Side-chain preferences of a nanobody modelled against Moraxella carbonic anhydrase

A leucine on a strand of Moraxella carbonic anhydrase offers a nonpolar side chain amid a site rich in glutamine, asparagine and acidic residues. This mixed surface is the target of the 124-residue nanobody examined here. All structures and binding effects are computed, and none rests on experimental measurement.

The target sequence, which may be one domain of the enzyme, is: MVKPRPDGDGNFNLAPNYTASDFEVVNNGHTISFNAKDDKNTLNVNGVDYKLLQFHYHVPSEHTVMNAFYPLEIHFVHQNANGGLAVIGVLVEKGATNINLGKILTDLPKDGKYTGTLSFFNIATIMPTNSPTYAYNGSLTTPPCSEQVQWLLQAKPITADSEQLNTLAKLYNGNNRPVQPQGDRTVHIVE

The starting nanobody is: QVQLQESGGGLVQAGESLRLSCAASGGTSSIRVMGWFRQAPGKEREFVASIYVSIGSTYAMDFVKGRFTISRDNSKNTLYLQMNSLKPEDTAVYYCAASEDMLAGFGPEEYDYWGQGTQVTVSS

Folding the sequences together gives this model.
């Protein structure tokens, strides 16, 4: 990936600080949400600290690459002290079995009557390594959202096998709202 | 089944303080976000501040930042709004609200449960 120029945006910095932690697992009627149970997972974006609120998924993806949707997209939603949101987006393609993704697929609640637990899980293990990041401002695609969001879309996908993808698609399929970045939006590439 | 009961409103003079309380009961384990809204006469209900129950992070709108502090007592399932340096423009009915959605933001439609409201009147 070509690095950004040093003049205008050469200091776009991302510094995740993730550790194994517990999550509450909720079927909220439009996705499975993995809600943070502590504030140990943080993300620094250009010197601003964000705390992880939750992660969730969409089938198919909400972003496209070369005009094609991926079978799955995972969003990691963080919030700063001023209420601003930063979302890491991870695209998932069909491929090799993903052992770490497999850990989140156990005992998913089928409806809102039951709450699950995900114990001792590090979200970094389901993110791509050494991936360029497309950074742009947009809105959340999950209702109800309309506020400005710092998107941090990972350029490299992770993989999941057909069985893993089908497990998530059985619970929710068509819960995506395609992101439509218009031509006047600035997109930064962060190495 | 979640029920929210506000208290602590009243008449105060400009520059004084009030502390609002909101007791939550019934099925409260499903609540992920709690917040305060207010509605002045002839105006729409507007977001004031919120707190994420599990992680304790808070947010307050700029027009009250530094003056109002939201907090929660987990042991009592009680939400608070400490209102300092009150101004006549803070006069409104204040509502406690709660959402089962971790991503609830600033819109009233994002909140599932509401209290009856408590009147705050700030005289000059």
């Amino acid at each position: 990936m070509v690095k950004p120029r040093p003049d205008g945006d050469g200091n776009f910095n991302l510094a995740p600080n993730y550790t194994a932690s517990d999550f509450e697992v909720v079927n909220n009627g439009h996705t499975i949400s993995f809600n943070a149970k502590d504030d140990k997972n943080t993300l620094n974006v250009n010197g601003v600290d964000y705390k992880l609120l939750q992660f969730h998924y969409h089938v198919p993806s909400e972003h496209t690459v070369m005009n094609a949707f991926y079978p799955l997209e995972i969003h990691f939603v963080h919030q700063n002290a001023n209420g601003g949101l930063a979302v890491i987006g991870v695209l998932v393609e069909k491929g090799a079995t993903n052992i770490n993704l497999g850990k989140i697929l156990t005992d998913l609640p089928k409806d809102g009557k039951y709450t699950g637990t995900l114990s001792f899980f590090n979200i970094a293990t389901i993110m791509p390594t050494n991936s360029p990041t497309y950074a742009y401002n947009g809105s959340l695609t999950t209702p109800p959202c309309s506020e400005q969001v710092q998107w941090l879309l990972q350029a490299k996908p992770i993989t999941a096998d057909s069985e893993q993808l089908n497990t998530l698609a059985k619970l929710y399929n068509g819960n995506n709202r395609p992101v439509q970045p218009q031509g006047d939006r600035t997109v930064h590439i962060v190495e | 089944q979640v029920q929210l009961q506000e208290s602590g409103g009243g008449l105060v003079q400009a520059g004084e303080s009030l502390r609002l309380s909101c007791a939550a009961s019934g099925g409260t384990s499903s609540i992920r976000v709690m917040g305060w809204f207010r509605q002045a006469p002839g105006k729409e209900r507007e977001f004031v501040a919120s707190i994420y129950v599990s992680i304790g992070s808070t947010y307050a709108m700029d027009f009250v930042k530094g003056r109002f502090t939201i907090s929660r007592d987990n042991s009592k399932n009680t939400l608070y709004l400490q209102m300092n340096s009150l101004k006549p423009e803070d006069t409104a009915v204040y509502y406690c609200a709660a959402s089962e959605d971790m991503l609830a933001g600033f819109g009233p439609e994002e909140y599932d449960y509401w209290g009856q409201g408590t009147q705050v009147t700030v005289s000059s």

Numbering is sequential along each chain and follows no antibody scheme. In the starting complex, R32 of the binder's CDR1 forms a salt bridge with target E24 and rests against V26. From CDR2, Y52 meets target L53 and Q79, S54 and I55 lie by target A36, and Y59 covers the target loop at N82 and G83. From CDR3, M102 and L103 gather around target Q54, while F106 and E110 reach target E147 and P144, respectively. Every mutation is in the binder, and each mutant is compared with the template, meaning the best design up to that point.

Changing E to R at position 100 and G to A at position 107 is predicted to hurt binding. Neither CDR3 residue holds a steady contact in the template, and the mutant cannot be placed reliably on the target, so contacts do not explain the loss. The starting design remains the template.

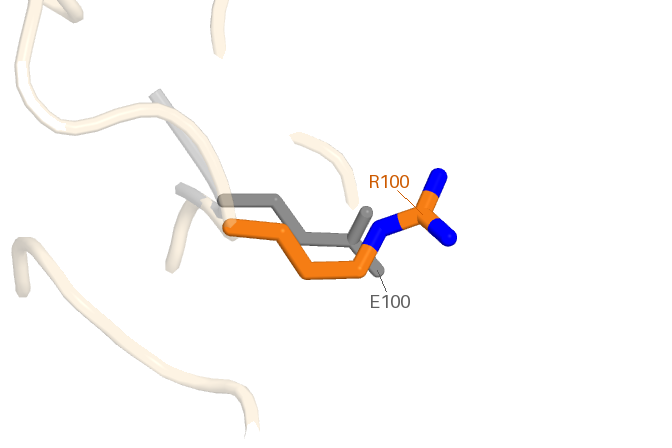
E to R at position 100, with the old side chain gray and the new one orange; target residues, blue in the close-ups, are too distant to appear here. Here and below, any dashes link polar atoms that lie close in one sampled model; the discussion ignores those that don't recur across predictions.

It seems from the computation that the mutant with F to R at position 106 and E to Q at position 110 binds more strongly than the template. Where F106 lies against target E147, R106 hydrogen bonds to the backbone of target N82. Q110 keeps the contact with target P144, and binder Y59 gains one with target Q79. A more positive CDR3 may suit the neighbourhood of the acidic E147, although the effects of the two mutations cannot be separated. Both are carried forward.

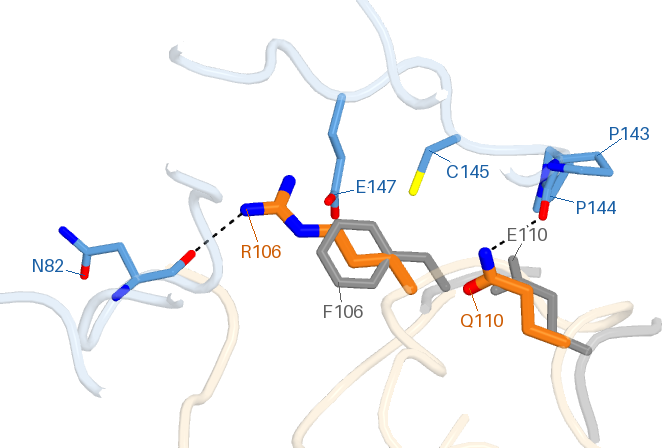
F to R at position 106 and E to Q at position 110, with target N82, P144 and E147.

The model suggests that R to F at position 32 with Y to R at position 52 leaves affinity far lower than before. In the template, R32 pairs with target E24, while Y52 lies on target L53 and hydrogen bonds to Q79. The mutant has no dependable bound structure. Phenylalanine cannot form the salt bridge, which is a plausible cause, but the lost tyrosine ring could also contribute. Neither mutation is kept.

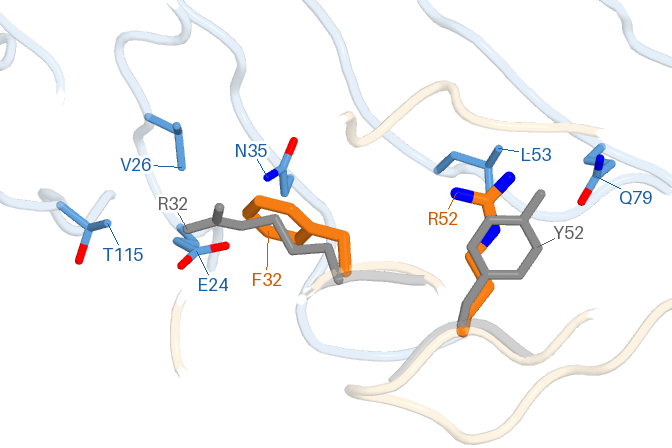
R to F at position 32 and Y to R at position 52, laid onto the template's pose, with target E24, V26, L53 and Q79.

With R to G at position 32 and R to F at position 106, predicted affinity falls steeply. Glycine has no side chain to offer target E24 or V26, and the restored phenylalanine cannot donate arginine's hydrogen bond to target N82. These losses are inferred from chemistry, since the mutant's placement is uncertain. The template stands.

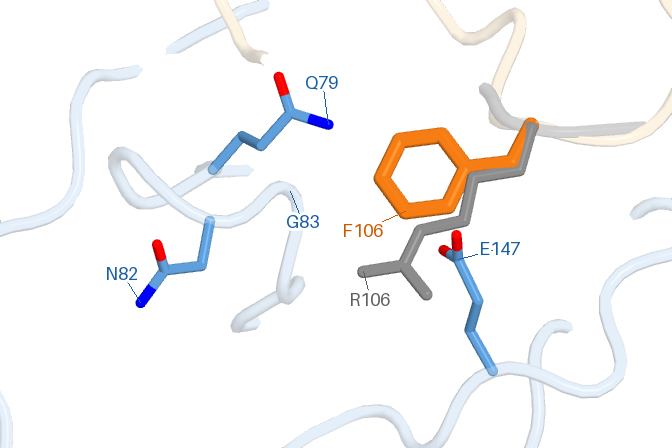
R to F at position 106, superimposed on the template's pose, with target Q79, N82, G83 and E147.

Changing L to A at position 103 and G to P at position 107 is expected to hurt binding severely. L103 normally nestles against target Q54 and V77, a space that alanine is probably too short to fill. G107 has no lasting target contact, but proline would restrict the CDR3 backbone. No trustworthy complex emerges to distinguish these explanations, and the mutant is set aside.

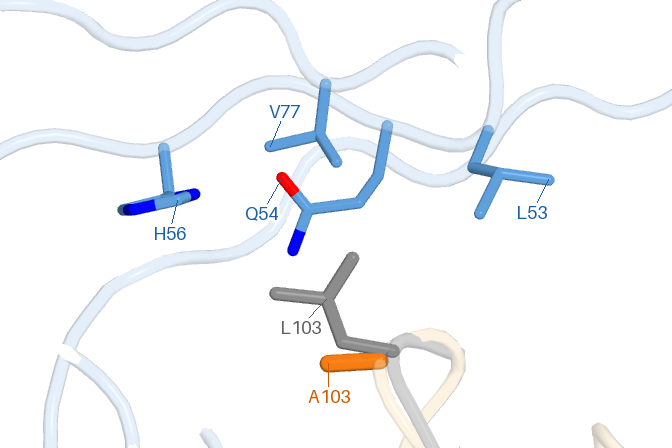
L to A at position 103, laid onto the template's pose, with target L53, Q54, H56 and V77.

The mutant with S to D at position 57 and L to A at position 103 seems, as modelled, to bind far less strongly than the template. S57 only grazes target K51. An aspartate might attract that lysine, but the bound arrangement is too uncertain to tell. Because this mutant shares its shortened position 103 with the previous one, the missing leucine is the likeliest common cause, though it is not tested alone. The template is unchanged.

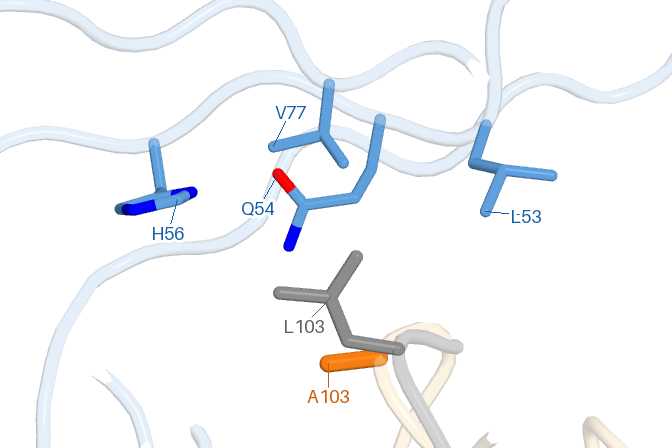
L to A at position 103 in this mutant, overlaid on the template's pose beside target L53, Q54, H56 and V77.

The model suggests that R to K at position 32 with Y to F at position 59 leaves affinity much lower than before. Both mutations are conservative, yet no reliable complex results. Lysine keeps the charge facing target E24 but lacks arginine's reach and its broad hydrogen-bonding group. Phenylalanine keeps the ring that lies on target Q79, N82 and G83 but drops a hydroxyl in polar surroundings. Either difference could matter, and both mutations are discarded.

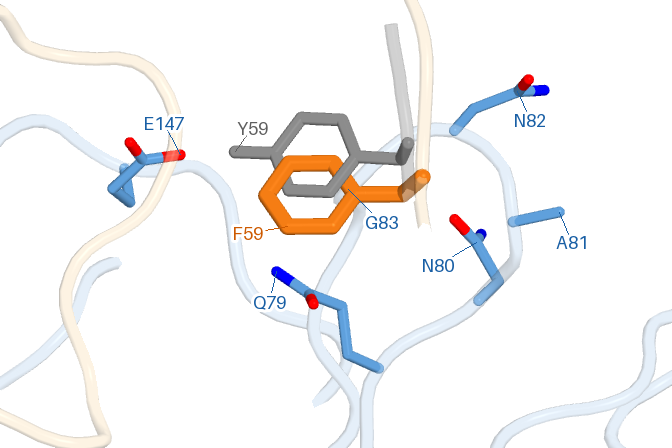
Y to F at position 59, with target Q79, A81, N82 and G83.

With Y to H at position 52 and G to A at position 107, computed affinity rises. H52 stays against target L53 but gives up tyrosine's packing and hydrogen bond with Q79. A107 brushes target P144, where glycine has no steady contact, and binder L103 now reaches target L53 as well. The smaller ring may let the binder settle more closely around that leucine, or alanine may steady CDR3. The same alanine accompanies the unfavourable mutant at position 100, so that earlier loss may owe more to its arginine. This mutant becomes the template.

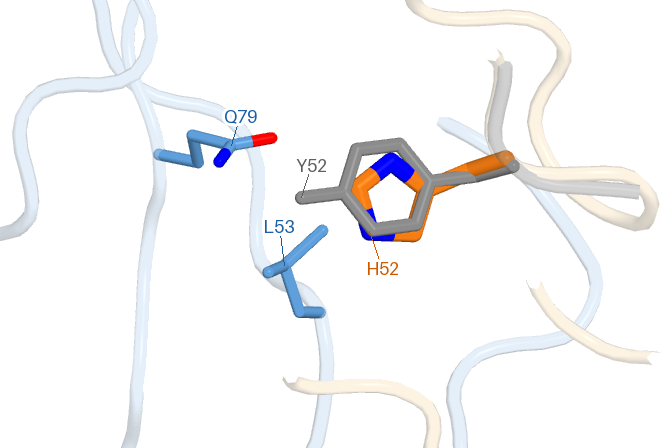
Y to H at position 52, with target L53 and Q79.

Changing H to R at position 52 and G to Q at position 105 is predicted to help binding. R52 retains the contact with target L53 and restores a hydrogen bond to Q79. Whereas G105 merely skims target E147, Q105 hydrogen bonds to target Q79 and the G83 backbone and leans on L85. Both new side chains carry a polar tip on a nonpolar stem, which plausibly suits an amide flanked by leucines, and both enter the template. The tolerance of R52 also points to F32 as the problem in their earlier pairing, although the background now differs.

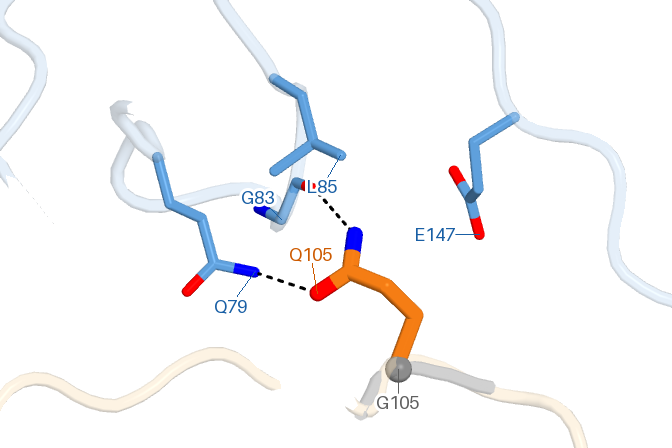
G to Q at position 105, with target Q79, G83, L85 and E147.

It seems from the prediction that the mutant with L to T at position 103 and A to V at position 107 binds less strongly than the template. T103 still touches target Q54 and V77 but no longer L53. V107 sits against target P144, whereas A107 has no steady contact in this template. A salt bridge that the template now forms between binder R106 and target E147 disappears. The added packing apparently fails to offset these losses, and the mutations are dropped.

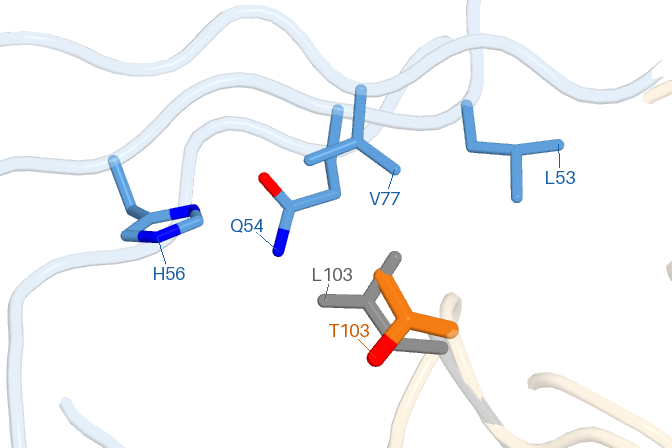
L to T at position 103, with target L53, Q54, H56 and V77.

The model suggests that I to R at position 55 with Q to G at position 105 leaves affinity far below its previous level. R55 trades isoleucine's packing against target A36, D38 and D39 for a salt bridge with D39 and a hydrogen bond to the target L52 backbone. G105 forfeits the contacts with target Q79, G83 and L85 and only grazes E147. Binder S54 also loses its bond to target A36, and binder R32 leaves target V26. A new charge pair thus need not improve an interface when so much else is given up. The template is retained.

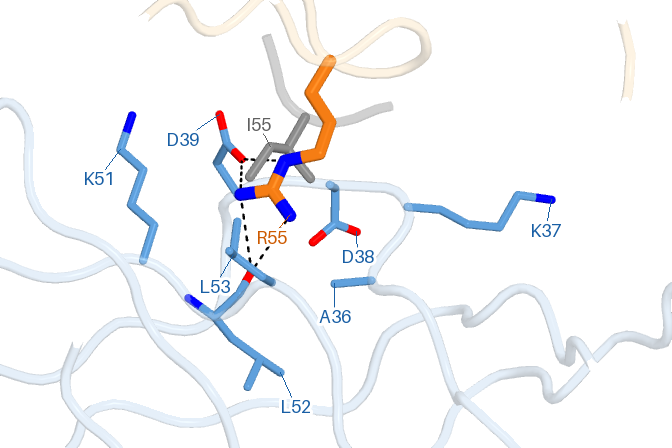
I to R at position 55, with target A36, D38, D39 and L52.

With Y to N at position 59 and L to I at position 103, modelled affinity drops sharply. N59 touches only target G83, losing the ring's contacts with Q79 and N82. I103, branched near the backbone like threonine, likewise keeps target Q54 and V77 but misses L53. Binder R106 exchanges its salt bridge with target E147 for a hydrogen bond to the N82 backbone. Side-chain shape and coverage appear to matter here, and neither mutation is adopted.

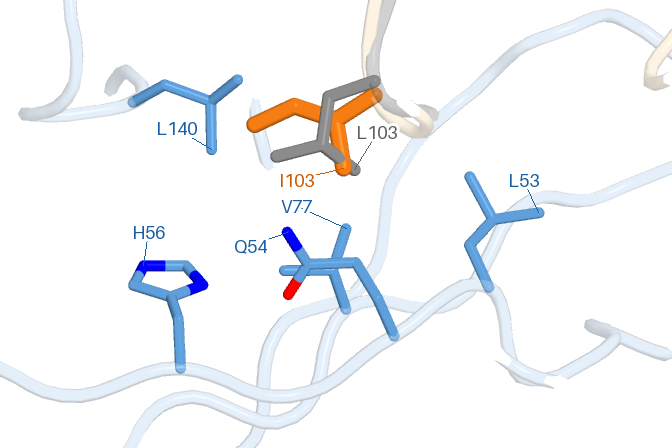
L to I at position 103, with target L53, Q54, V77 and L140.

Changing S to Y at position 54 and I to V at position 55 is predicted to hurt binding greatly. V55 preserves the contacts with target A36, D38 and D39. Y54, however, abandons serine's hydrogen bond to the A36 backbone and lies against target E24, while binder R32 loses touch with target V26. The bulky tyrosine is therefore the likelier cause, though not an isolated one. The template stays.

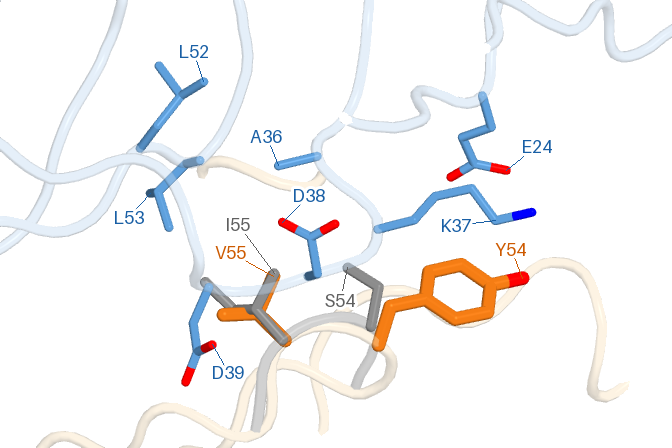
S to Y at position 54 and I to V at position 55, with target E24, A36, D38 and D39.

The mutant with R to E at position 32 and R to K at position 52 appears in the computation to bind much less strongly than the template. E32 puts a negative charge beside target E24, replacing a salt bridge with probable repulsion. K52 still hydrogen bonds to target Q79 but leaves L53. Binder L103 also parts from target L53, and binder Q105 loses its bond to target Q79. The mutant is rejected.

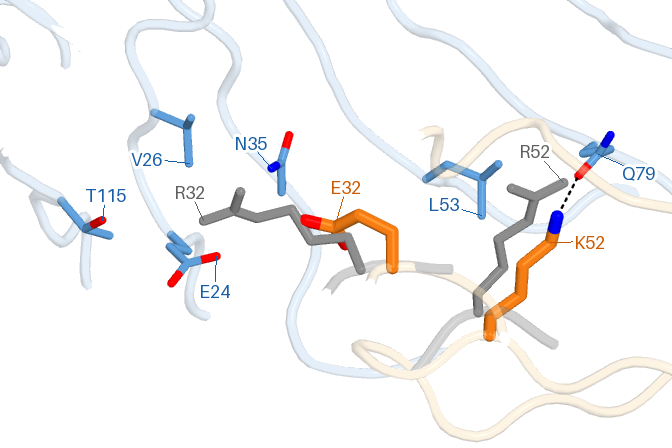
R to E at position 32 and R to K at position 52, with target E24, V26, L53 and Q79.

The model suggests that R to G at position 32 with Q to G at position 105 leaves affinity greatly reduced. The glycines remove the side chains that engage target E24 and V26 on one hand and Q79, G83 and L85 on the other. No convincing complex is obtained, consistent with the loss of separate anchors, and the template is kept.

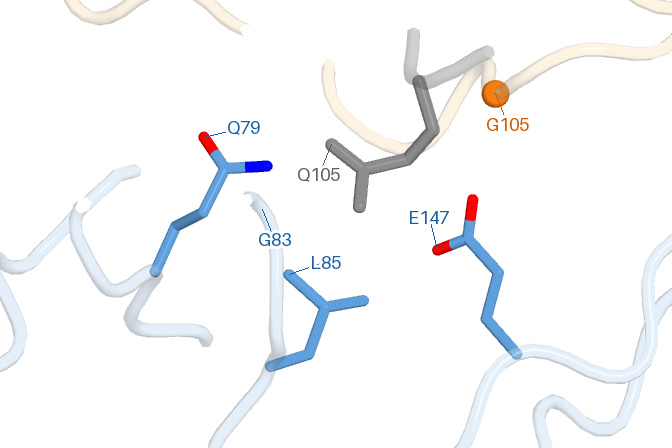
Q to G at position 105, with target Q79, G83, L85 and E147.

The best design overall is the template carrying R52, Q105, R106, A107 and Q110. Its interface is modelled with confidence, and it is predicted to bind far better than the starting nanobody.

Its sequence is: QVQLQESGGGLVQAGESLRLSCAASGGTSSIRVMGWFRQAPGKEREFVASIRVSIGSTYAMDFVKGRFTISRDNSKNTLYLQMNSLKPEDTAVYYCAASEDMLAQRAPEQYDYWGQGTQVTVSS

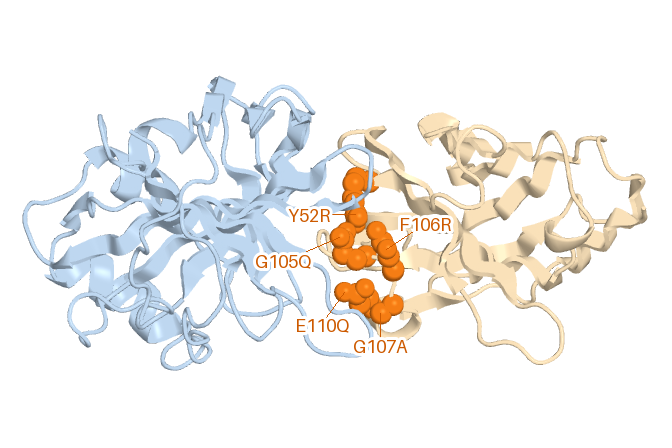
The whole final complex, with the target pale blue, the binder pale orange and the side chains that differ from the start as orange spheres.

The predictions favor a binder that covers target L53, Q54 and V77 with nonpolar side chains, here M102 and L103, and surrounds target Q79 with long hydrogen-bonding residues at positions 52 and 105 and a tyrosine at 59. Around this centre they favor arginines at 32 and 106 facing target E24 and E147, a small hydrogen-bonding residue at 54 for the target A36 backbone, and an aliphatic residue at 55. Framework K65 adds a hydrogen bond to target N82. Because the mutations come in pairs, these individual preferences remain inferences. The predictions argue against replacing R32, even with lysine, against short or beta-branched residues at 103, against bulk at 54, and against removing the tyrosine at 59 or the glutamine at 105.